Q: The target is an L-selectin-like protein from Haliotis.

Target sequence: MGKRCIKVVTDPLNRNSARDHCKDYSADLITLENQAKIGEIRDFMVANGHGSGNERYWTGASQINGGWLWMNNGMTFSSTSDIWCNGEPSDITEECAAIASPTFPCIFDVVCSGTYKFVCEIQF

Starting minibinder: NPPDPFQPIPRDGGRPISAHQALDNAIEALERRGTASEALLERLRAARATPDEDEAERRFIEALNAPQ

In silico complex, binder last:
Amino acid sequence: MGKRCIKVVTDPLNRNSARDHCKDYSADLITLENQAKIGEIRDFMVANGHGSGNERYWTGASQINGGWLWMNNGMTFSSTSDIWCNGEPSDITEECAAIASPTFPCIFDVVCSGTYKFVCEIQF
Amino acid sequence: NPPDPFQPIPRDGGRPISAHQALDNAIEALERRGTASEALLERLRAARATPDEDEAERRFIEALNAPQ
């Protein structure tokens, strides 16, 4: 019954510009709430030809005072969540997070001014 | 073929809303934001006006993927 619409954007932008792009289509940057969704996103990205390289993709994660949340819904998540790549988050001054690889889409913290590809989603 | 279209994927156990409600939400958000193209808004409004929910959904996705 429920669906999500996903768009992988391959023209790299900084995190805030990436979010603005998604929001111009009534979407937002992807959230990765759990391993089941991560599996769906991995399968989608691989099926659509992404993941042949070391490519990184913005998410909607944001850090506030050492705590992490998804910007689109305000839901918090732990720095010890299993969605983090091993050893991440590694630097409390990095307030954004990106997918490390489409074929193994754990996340890692990064400076928000970097430029990466990104994933927009709409849930309905 | 254009790269990177919006593509639907099914989700199990989600909290679904109807296509009409999703279109209402999208149009409201885009009107409040003010930066979406008028062509996109016109297509979304046409999709919203479609009485059949399944066809409205299809037109929603088509609108998102149409050239701006």
């Amino acid at each position: 019954m429920g669906k999500r619409c996903i768009k992988v954007v391959t023209d790299p932008l900084n995190r805030n510009s990436a979010r603005d792009h998604c929001k111009d289509y009534s979407a937002d940057l992807i959230t990765l709430e759990n391993q089941a969704k991560i599996g769906e996103i991995r399968d989608f990205m691989v099926a659509n030809g992404h993941g042949s390289g070391n490519e990184r993709y913005w998410t909607g994660a944001s850090q506030i005072n050492g705590g992490w949340l998804w910007m689109n819904n305000g839901m918090t998540f732990s720095s010890t969540s299993d969605i983090w790549c091993n050893g991440e988050p590694s630097d409390i001054t990095e307030e954004c997070a990106a997918i490390a690889s489409p074929t193994f889409p754990c996340i890692f913290d990064v400076v928000c001014s970097g430029t990466y590809k990104f994933v927009c989603e709409i849930q309905f | 073929n254009p790269p990177d279209p919006f593509q639907p994927i099914p989700r199990d156990g989600g909290r679904p809303i109807s296509a009409h409600q999703a279109l209402d939400n999208a149009i409201e958000a885009l009107e409040r934001r003010g930066t979406a193209s008028e062509a996109l808004l016109e297509r979304l409004r046409a999709a919203r006006a479609t009485p059949d929910e399944d066809e409205a959904e299809r037109r929603f996705i088509e609108a998102l993927n149409a050239p701006q």

A: All structures and binding outcomes here are computed predictions, not measurements.

Q: Binder R33 forms salt bridges with target D20 and D24 and touches K23. If we introduce R33E, should we expect improvement?

A: No, expect a steep decline, with no reliable bound structure. Glutamate probably replaces attraction to those aspartates with repulsion. The parent sequence stays.

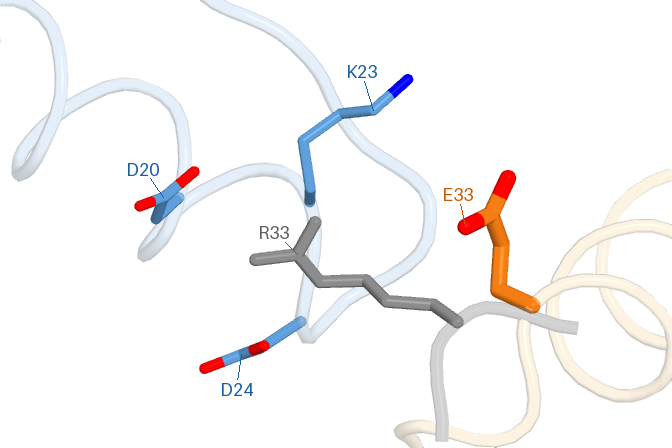
R33E beside target D20, K23 and D24, with the old side chain gray, the new one orange and target residues blue. In every panel, a dashed line is a polar contact in that particular model; only those that persist from model to model count as bonds in the text.

Q: Binder R11 lies along target G2, K3 and R4, while binder P16 and F60 touch target M1 and F124, respectively. Does binding get worse or better with R11K/P16E/F60Q?

A: Most likely neither, so none is kept. K11 loses a backbone hydrogen bond to target G2, E16 grazes target F124, and Q60 still rests against it. These positions seem fairly tolerant.

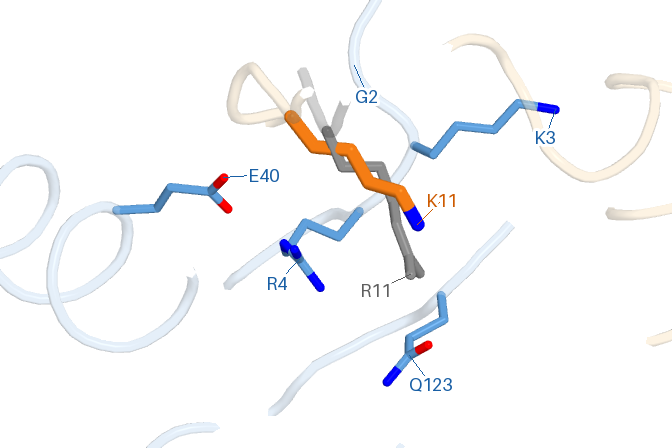
R11K with target G2, K3 and R4.

Q: Binder I9 pairs backbones with target R4 and contacts I6 and F44. Binder P10 grazes target G2 and E40, and binder A22 touches target F124. I'm considering ordering I9V/P10D/A22E. Does it bind better or worse?

A: Worse; predicted binding drops sharply, leaving no convincing complex, and the candidate is discarded. Shortening I9 or putting charge against target F124 could spoil hydrophobic packing, but the effects can't be separated.

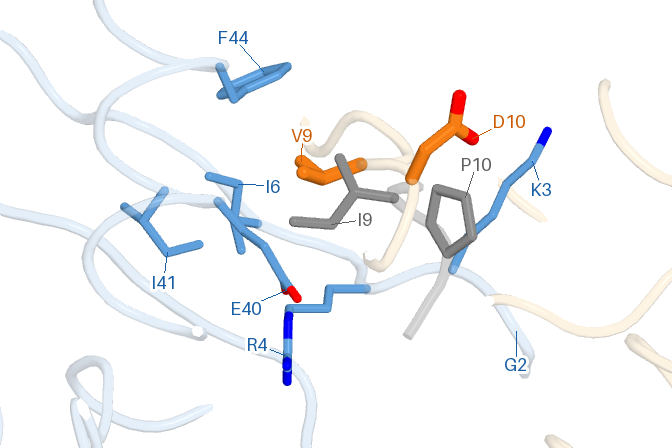
I9V/P10D with target G2, R4, I6, E40 and F44.

Q: Binder P3, in a loop, has no consistent target contact. Would P3R bind better or worse than the parent sequence?

A: Better, by prediction, and it is carried forward. Arginine only brushes target D11. Charge attraction may help, though so faint a contact explains little.

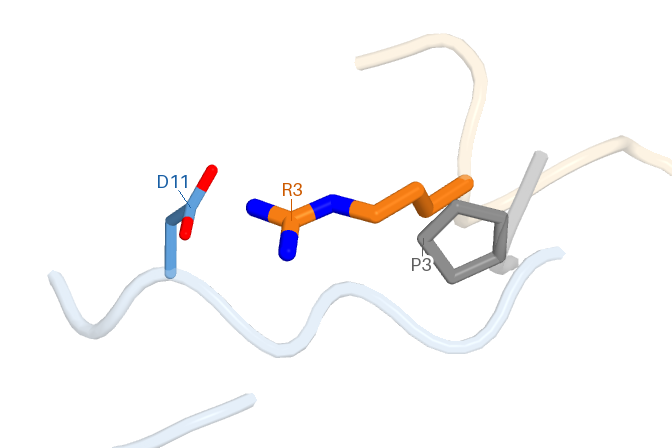
P3R with target D11.

Q: Binder P10 skims target G2 and E40, binder D12's backbone hydrogen-bonds to that E40, and binder I17 touches target F124. Suppose P10V/D12L/I17P were present. Would this be a poorer binder?

A: Yes, a poorer one in the model, so it is dropped. V10 meets target M1, L12 keeps the bond and leans on target E40, and P17 still touches target F124. These contacts don't explain the decline.

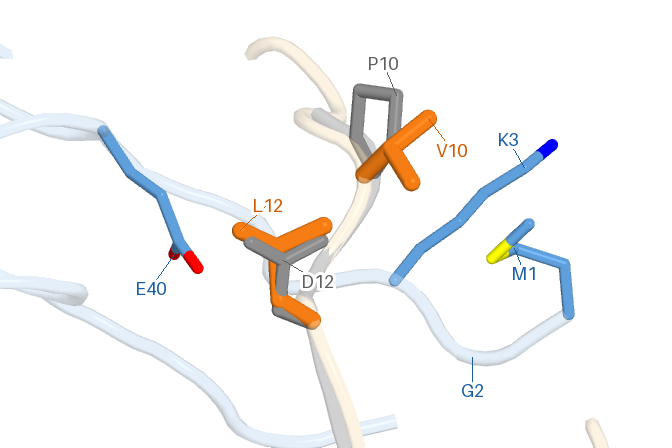
P10V/D12L with target M1, G2, K3 and E40.

Q: Binder F6 nestles among target C5, K7, Y25, A27, C120 and I122. Does F6L enhance affinity?

A: No, predicted affinity is greatly diminished, and no dependable binding position emerges. Leucine is probably too small or the wrong shape for this largely hydrophobic pocket. F6 stays.

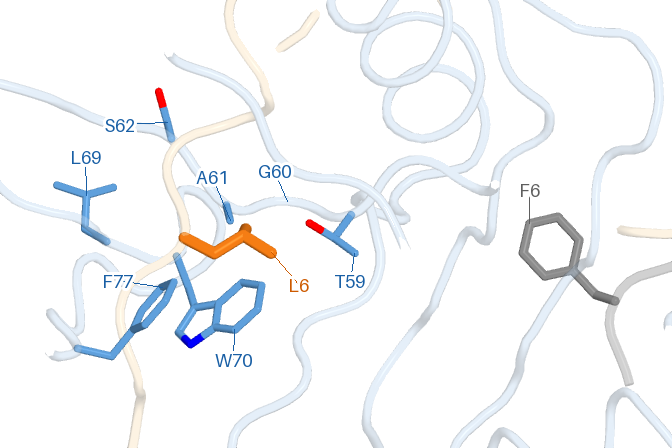
F6L laid onto the parent sequence's pose, with target residues including T59, L69, W70 and F77.

Q: Binder P10, on the strand, makes only glancing contact with target G2 and E40. Should we expect P10E to improve things?

A: No, expect no meaningful change; proline stays. Glutamate gains a salt bridge to target K3, but the cost of shedding water may cancel the benefit.

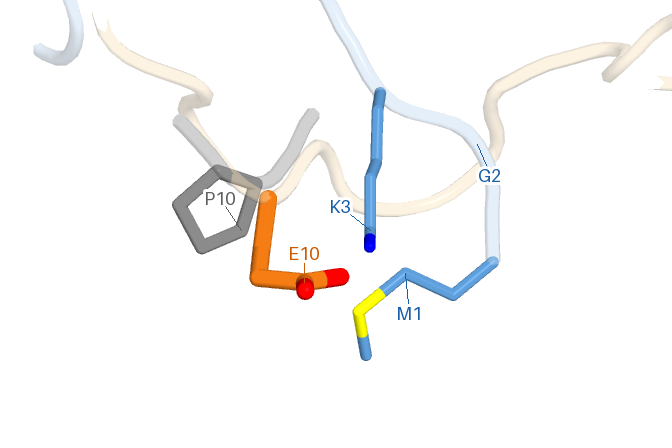
P10E with target M1, G2 and K3.

Q: Back to binder F6, in the pocket by target C5 and Y25: is binding worse or better with F6W?

A: Most likely neither, so the parent sequence stands. Tryptophan keeps the pocket contacts and adds target I6. Given leucine's result, the pocket appears to want a large aromatic ring.

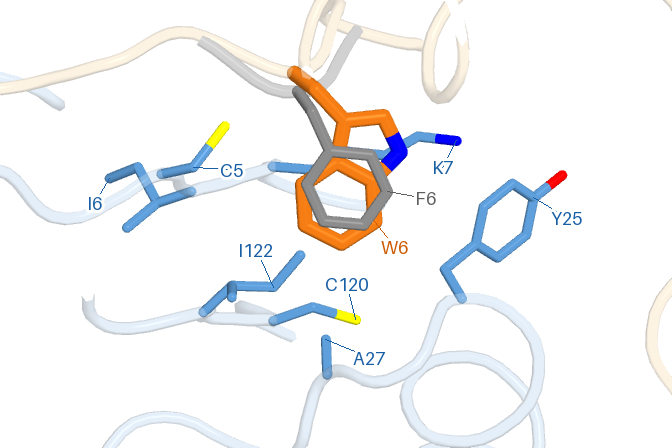
F6W with target C5, I6, K7, Y25 and C120.

Q: Binder F6 fills that pocket, A19 has no regular partner, and L40 touches target Y25. If I order F6W/A19V/L40W, do I get better or worse binding?

A: Better; modelled binding improves, and all three are kept. W6 adds target I6 and E121, V19 reaches target F124, and W40 lies against target Y25. Since F6W alone is neutral, the gain plausibly involves the larger hydrophobic side chains on the helices, or the combination.

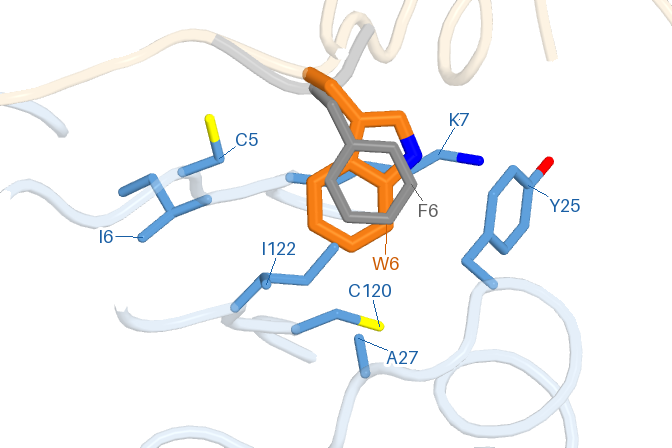
F6W with target I6, Y25, A27, C120 and I122.

Q: Binder P8, on the strand, lightly touches target R4 and C5. Would P8A bind better or worse than the parent sequence?

A: Better, the prediction says, and it is adopted. Alanine's contacts are equally faint, but binder Q7 gains a hydrogen bond to target N48 and binder R11 reaches target Q123, while W6 loses target E121. Removing proline's constraint may let the strand settle against the target.

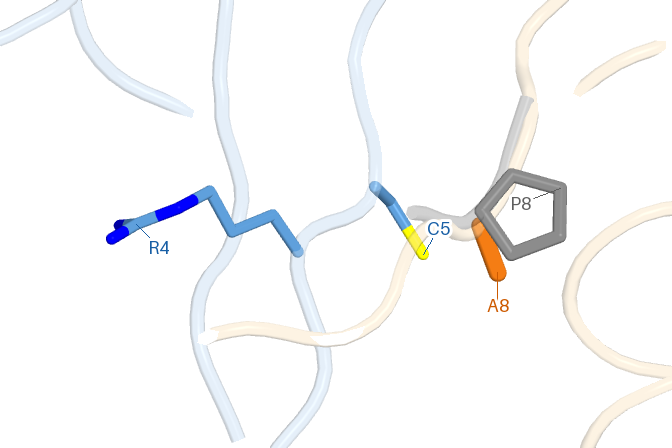
P8A with target R4 and C5.

Q: Binder Q7 hydrogen-bonds to target I6 and N48 and touches F44. Binder R32 has no lasting contact, and R33 grips target D20 and D24. Would Q7K/R32A/R33Y make a poorer binder?

A: Yes, a far poorer one is predicted, without a credible complex, so it is set aside. Losing R33's salt bridges is a likely cause, as with R33E, though Q7K may contribute.

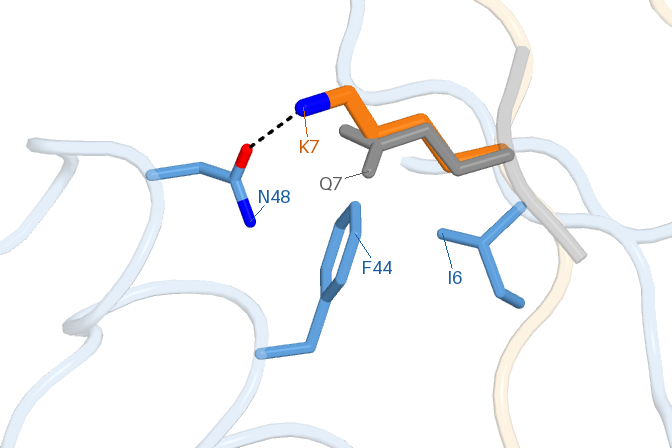
Q7K with target I6, F44 and N48.

Q: Binder D12's backbone bonds to target E40, binder E42 has no stable contact, and binder I61 rests on target C5. Does D12S/E42D/I61V show enhanced affinity?

A: Yes, computed affinity is enhanced, making this the parent sequence. S12 adds a side-chain hydrogen bond to target E40, D42 remains unengaged, and V61 scarcely reaches target C5. Binder R11 also bonds to target F124's backbone. A neutral donor probably suits E40 better than an acid, but serine's share isn't isolated.

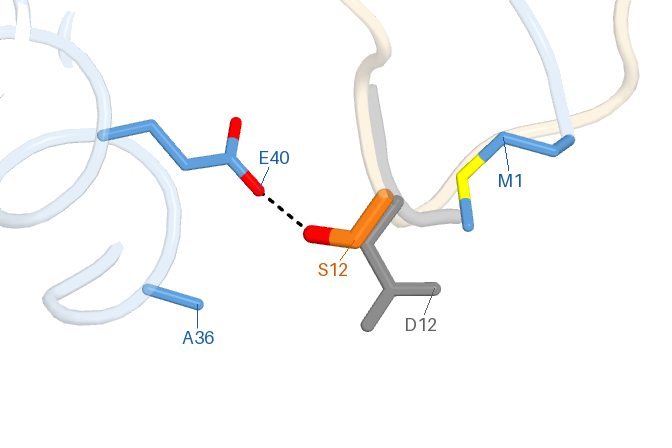
D12S with target M1, A36 and E40.

Q: Binder W40 lies against target Y25. If we introduce W40H, should we expect improvement?

A: No, expect much the same; W40 stays. Histidine loses that contact, while binder F60 picks up target I122. Tryptophan's packing here seems dispensable.

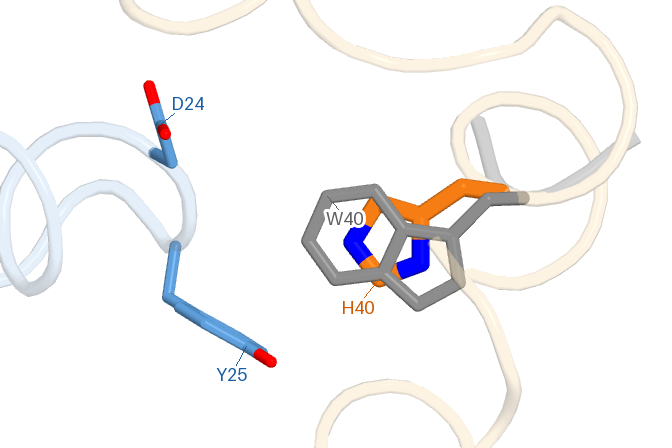
W40H with target D24 and Y25.

Q: Binder S12 bonds to target E40 through backbone and side chain. Does S12T make binding worse or better?

A: Most likely neither, and serine remains. Threonine makes the same bonds, presumably because it also offers a hydroxyl.

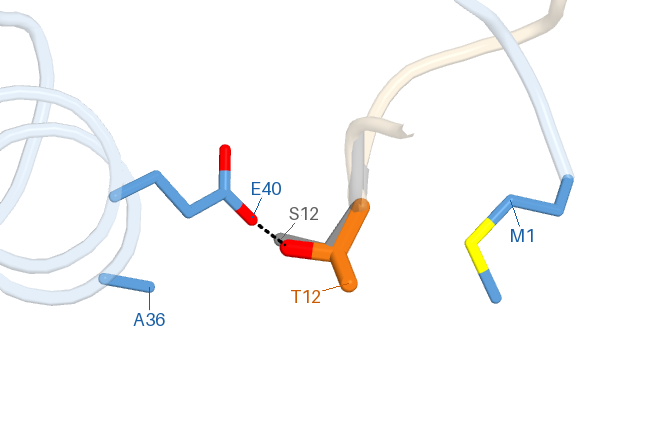
S12T with target M1, A36 and E40.

Q: Binder R11 hydrogen-bonds to the backbones of target G2, K3 and F124 and touches R4 and Q123. I'm weighing R11E. Better or worse?

A: Worse; expected binding drops, so R11 stays. Glutamate gains a salt bridge with target R4 but loses the Q123 contact and the bonds to K3 and F124. As lysine was tolerated in an earlier combination, a long, positive side chain may be what counts.

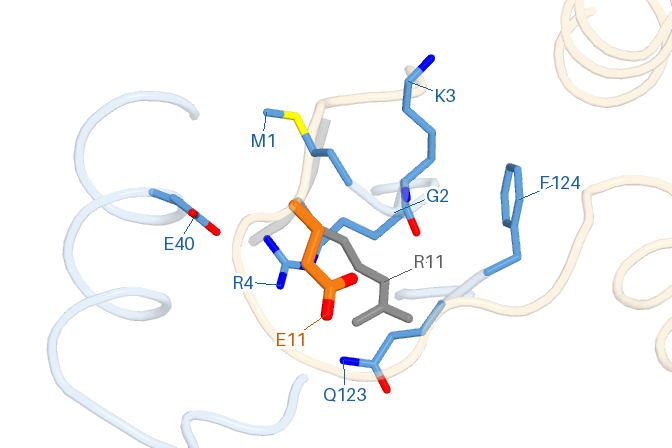
R11E with target G2, K3, R4, Q123 and F124.

Q: Binder E57, on the third helix, forms a salt bridge with target K3. Would E57I bind better or worse than the parent sequence?

A: Neither; it is predicted to be about the same and isn't kept. Isoleucine contacts target K3 and F124, and binder F60 gains target C5 and I122. That packing may offset the lost bridge.

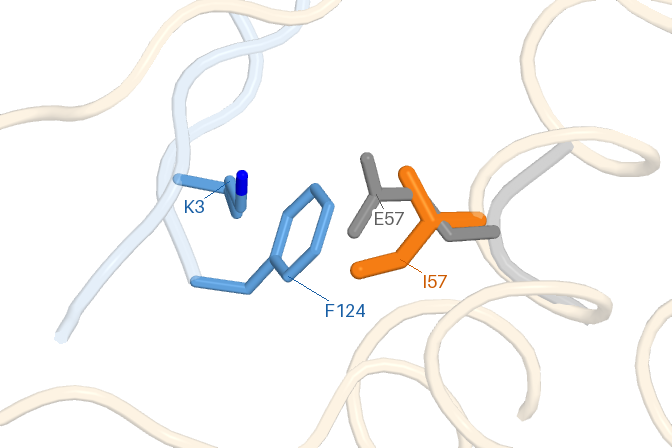
E57I with target K3 and F124.

Q: Binder W6 occupies the pocket, S12 bonds to target E40, and binder W40 meets target Y25. Does W6F/S12D/W40F enhance affinity?

A: No, predicted affinity is comparable, so the parent sequence holds. Both phenylalanines preserve most of the packing, while D12 loses the bonds to target E40. That cautions against crediting serine alone for the earlier gain.

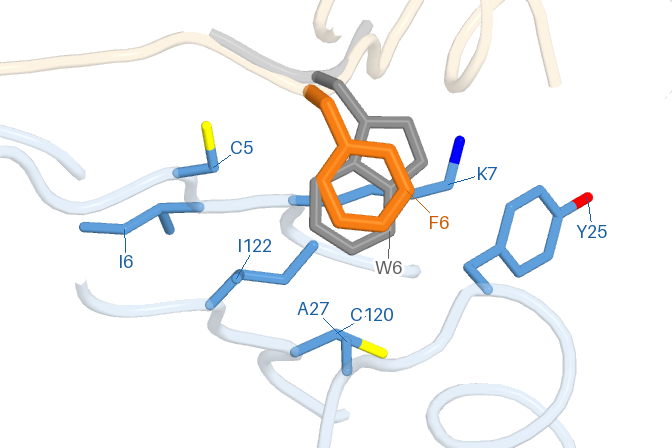
W6F with target C5, I6, K7, Y25 and C120.

Q: Which candidate is best overall?

A: The one carrying P3R/F6W/P8A/D12S/A19V/L40W/E42D/I61V, predicted to bind far better than the start, with a confidently modelled interface.

Its sequence: NPRDPWQAIPRSGGRPISVHQALDNAIEALERRGTASEAWLDRLRAARATPDEDEAERRFVEALNAPQ

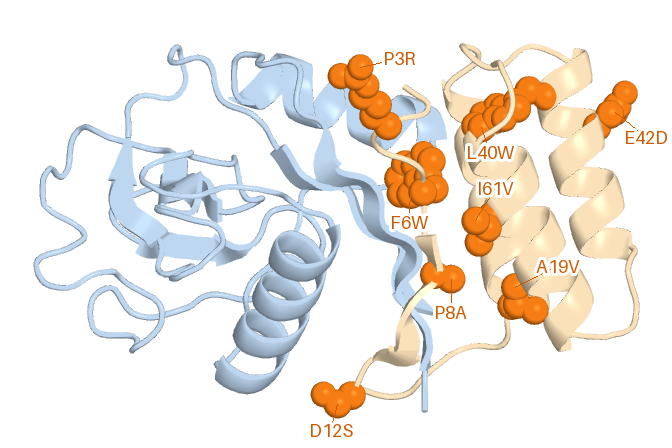
The final complex, with the target pale blue, the binder pale orange and side chains that differ from the start as orange spheres.

Q: What does this target want from a binder?

A: The predictions most clearly favor phenylalanine or tryptophan at binder position 6, filling the pocket around target C5, Y25 and C120, and arginine at binder position 33, facing target D20 and D24.

They also favor a strand whose Q7, I9 and R11 pair backbones with target I6, R4 and G2, with alanine over proline at binder position 8 and arginine at 3. Hydrophobic binder residues, including V19, A22 and L64, cover target F124 and Y25, while binder positions 12, 40 and 57 allow some variety.

On the binder, avoid leucine at 6 and glutamate at 11 or 33, and be wary of shrinking I9 while adding acids at 10 and 22. An extra salt bridge does not by itself promise better predicted binding.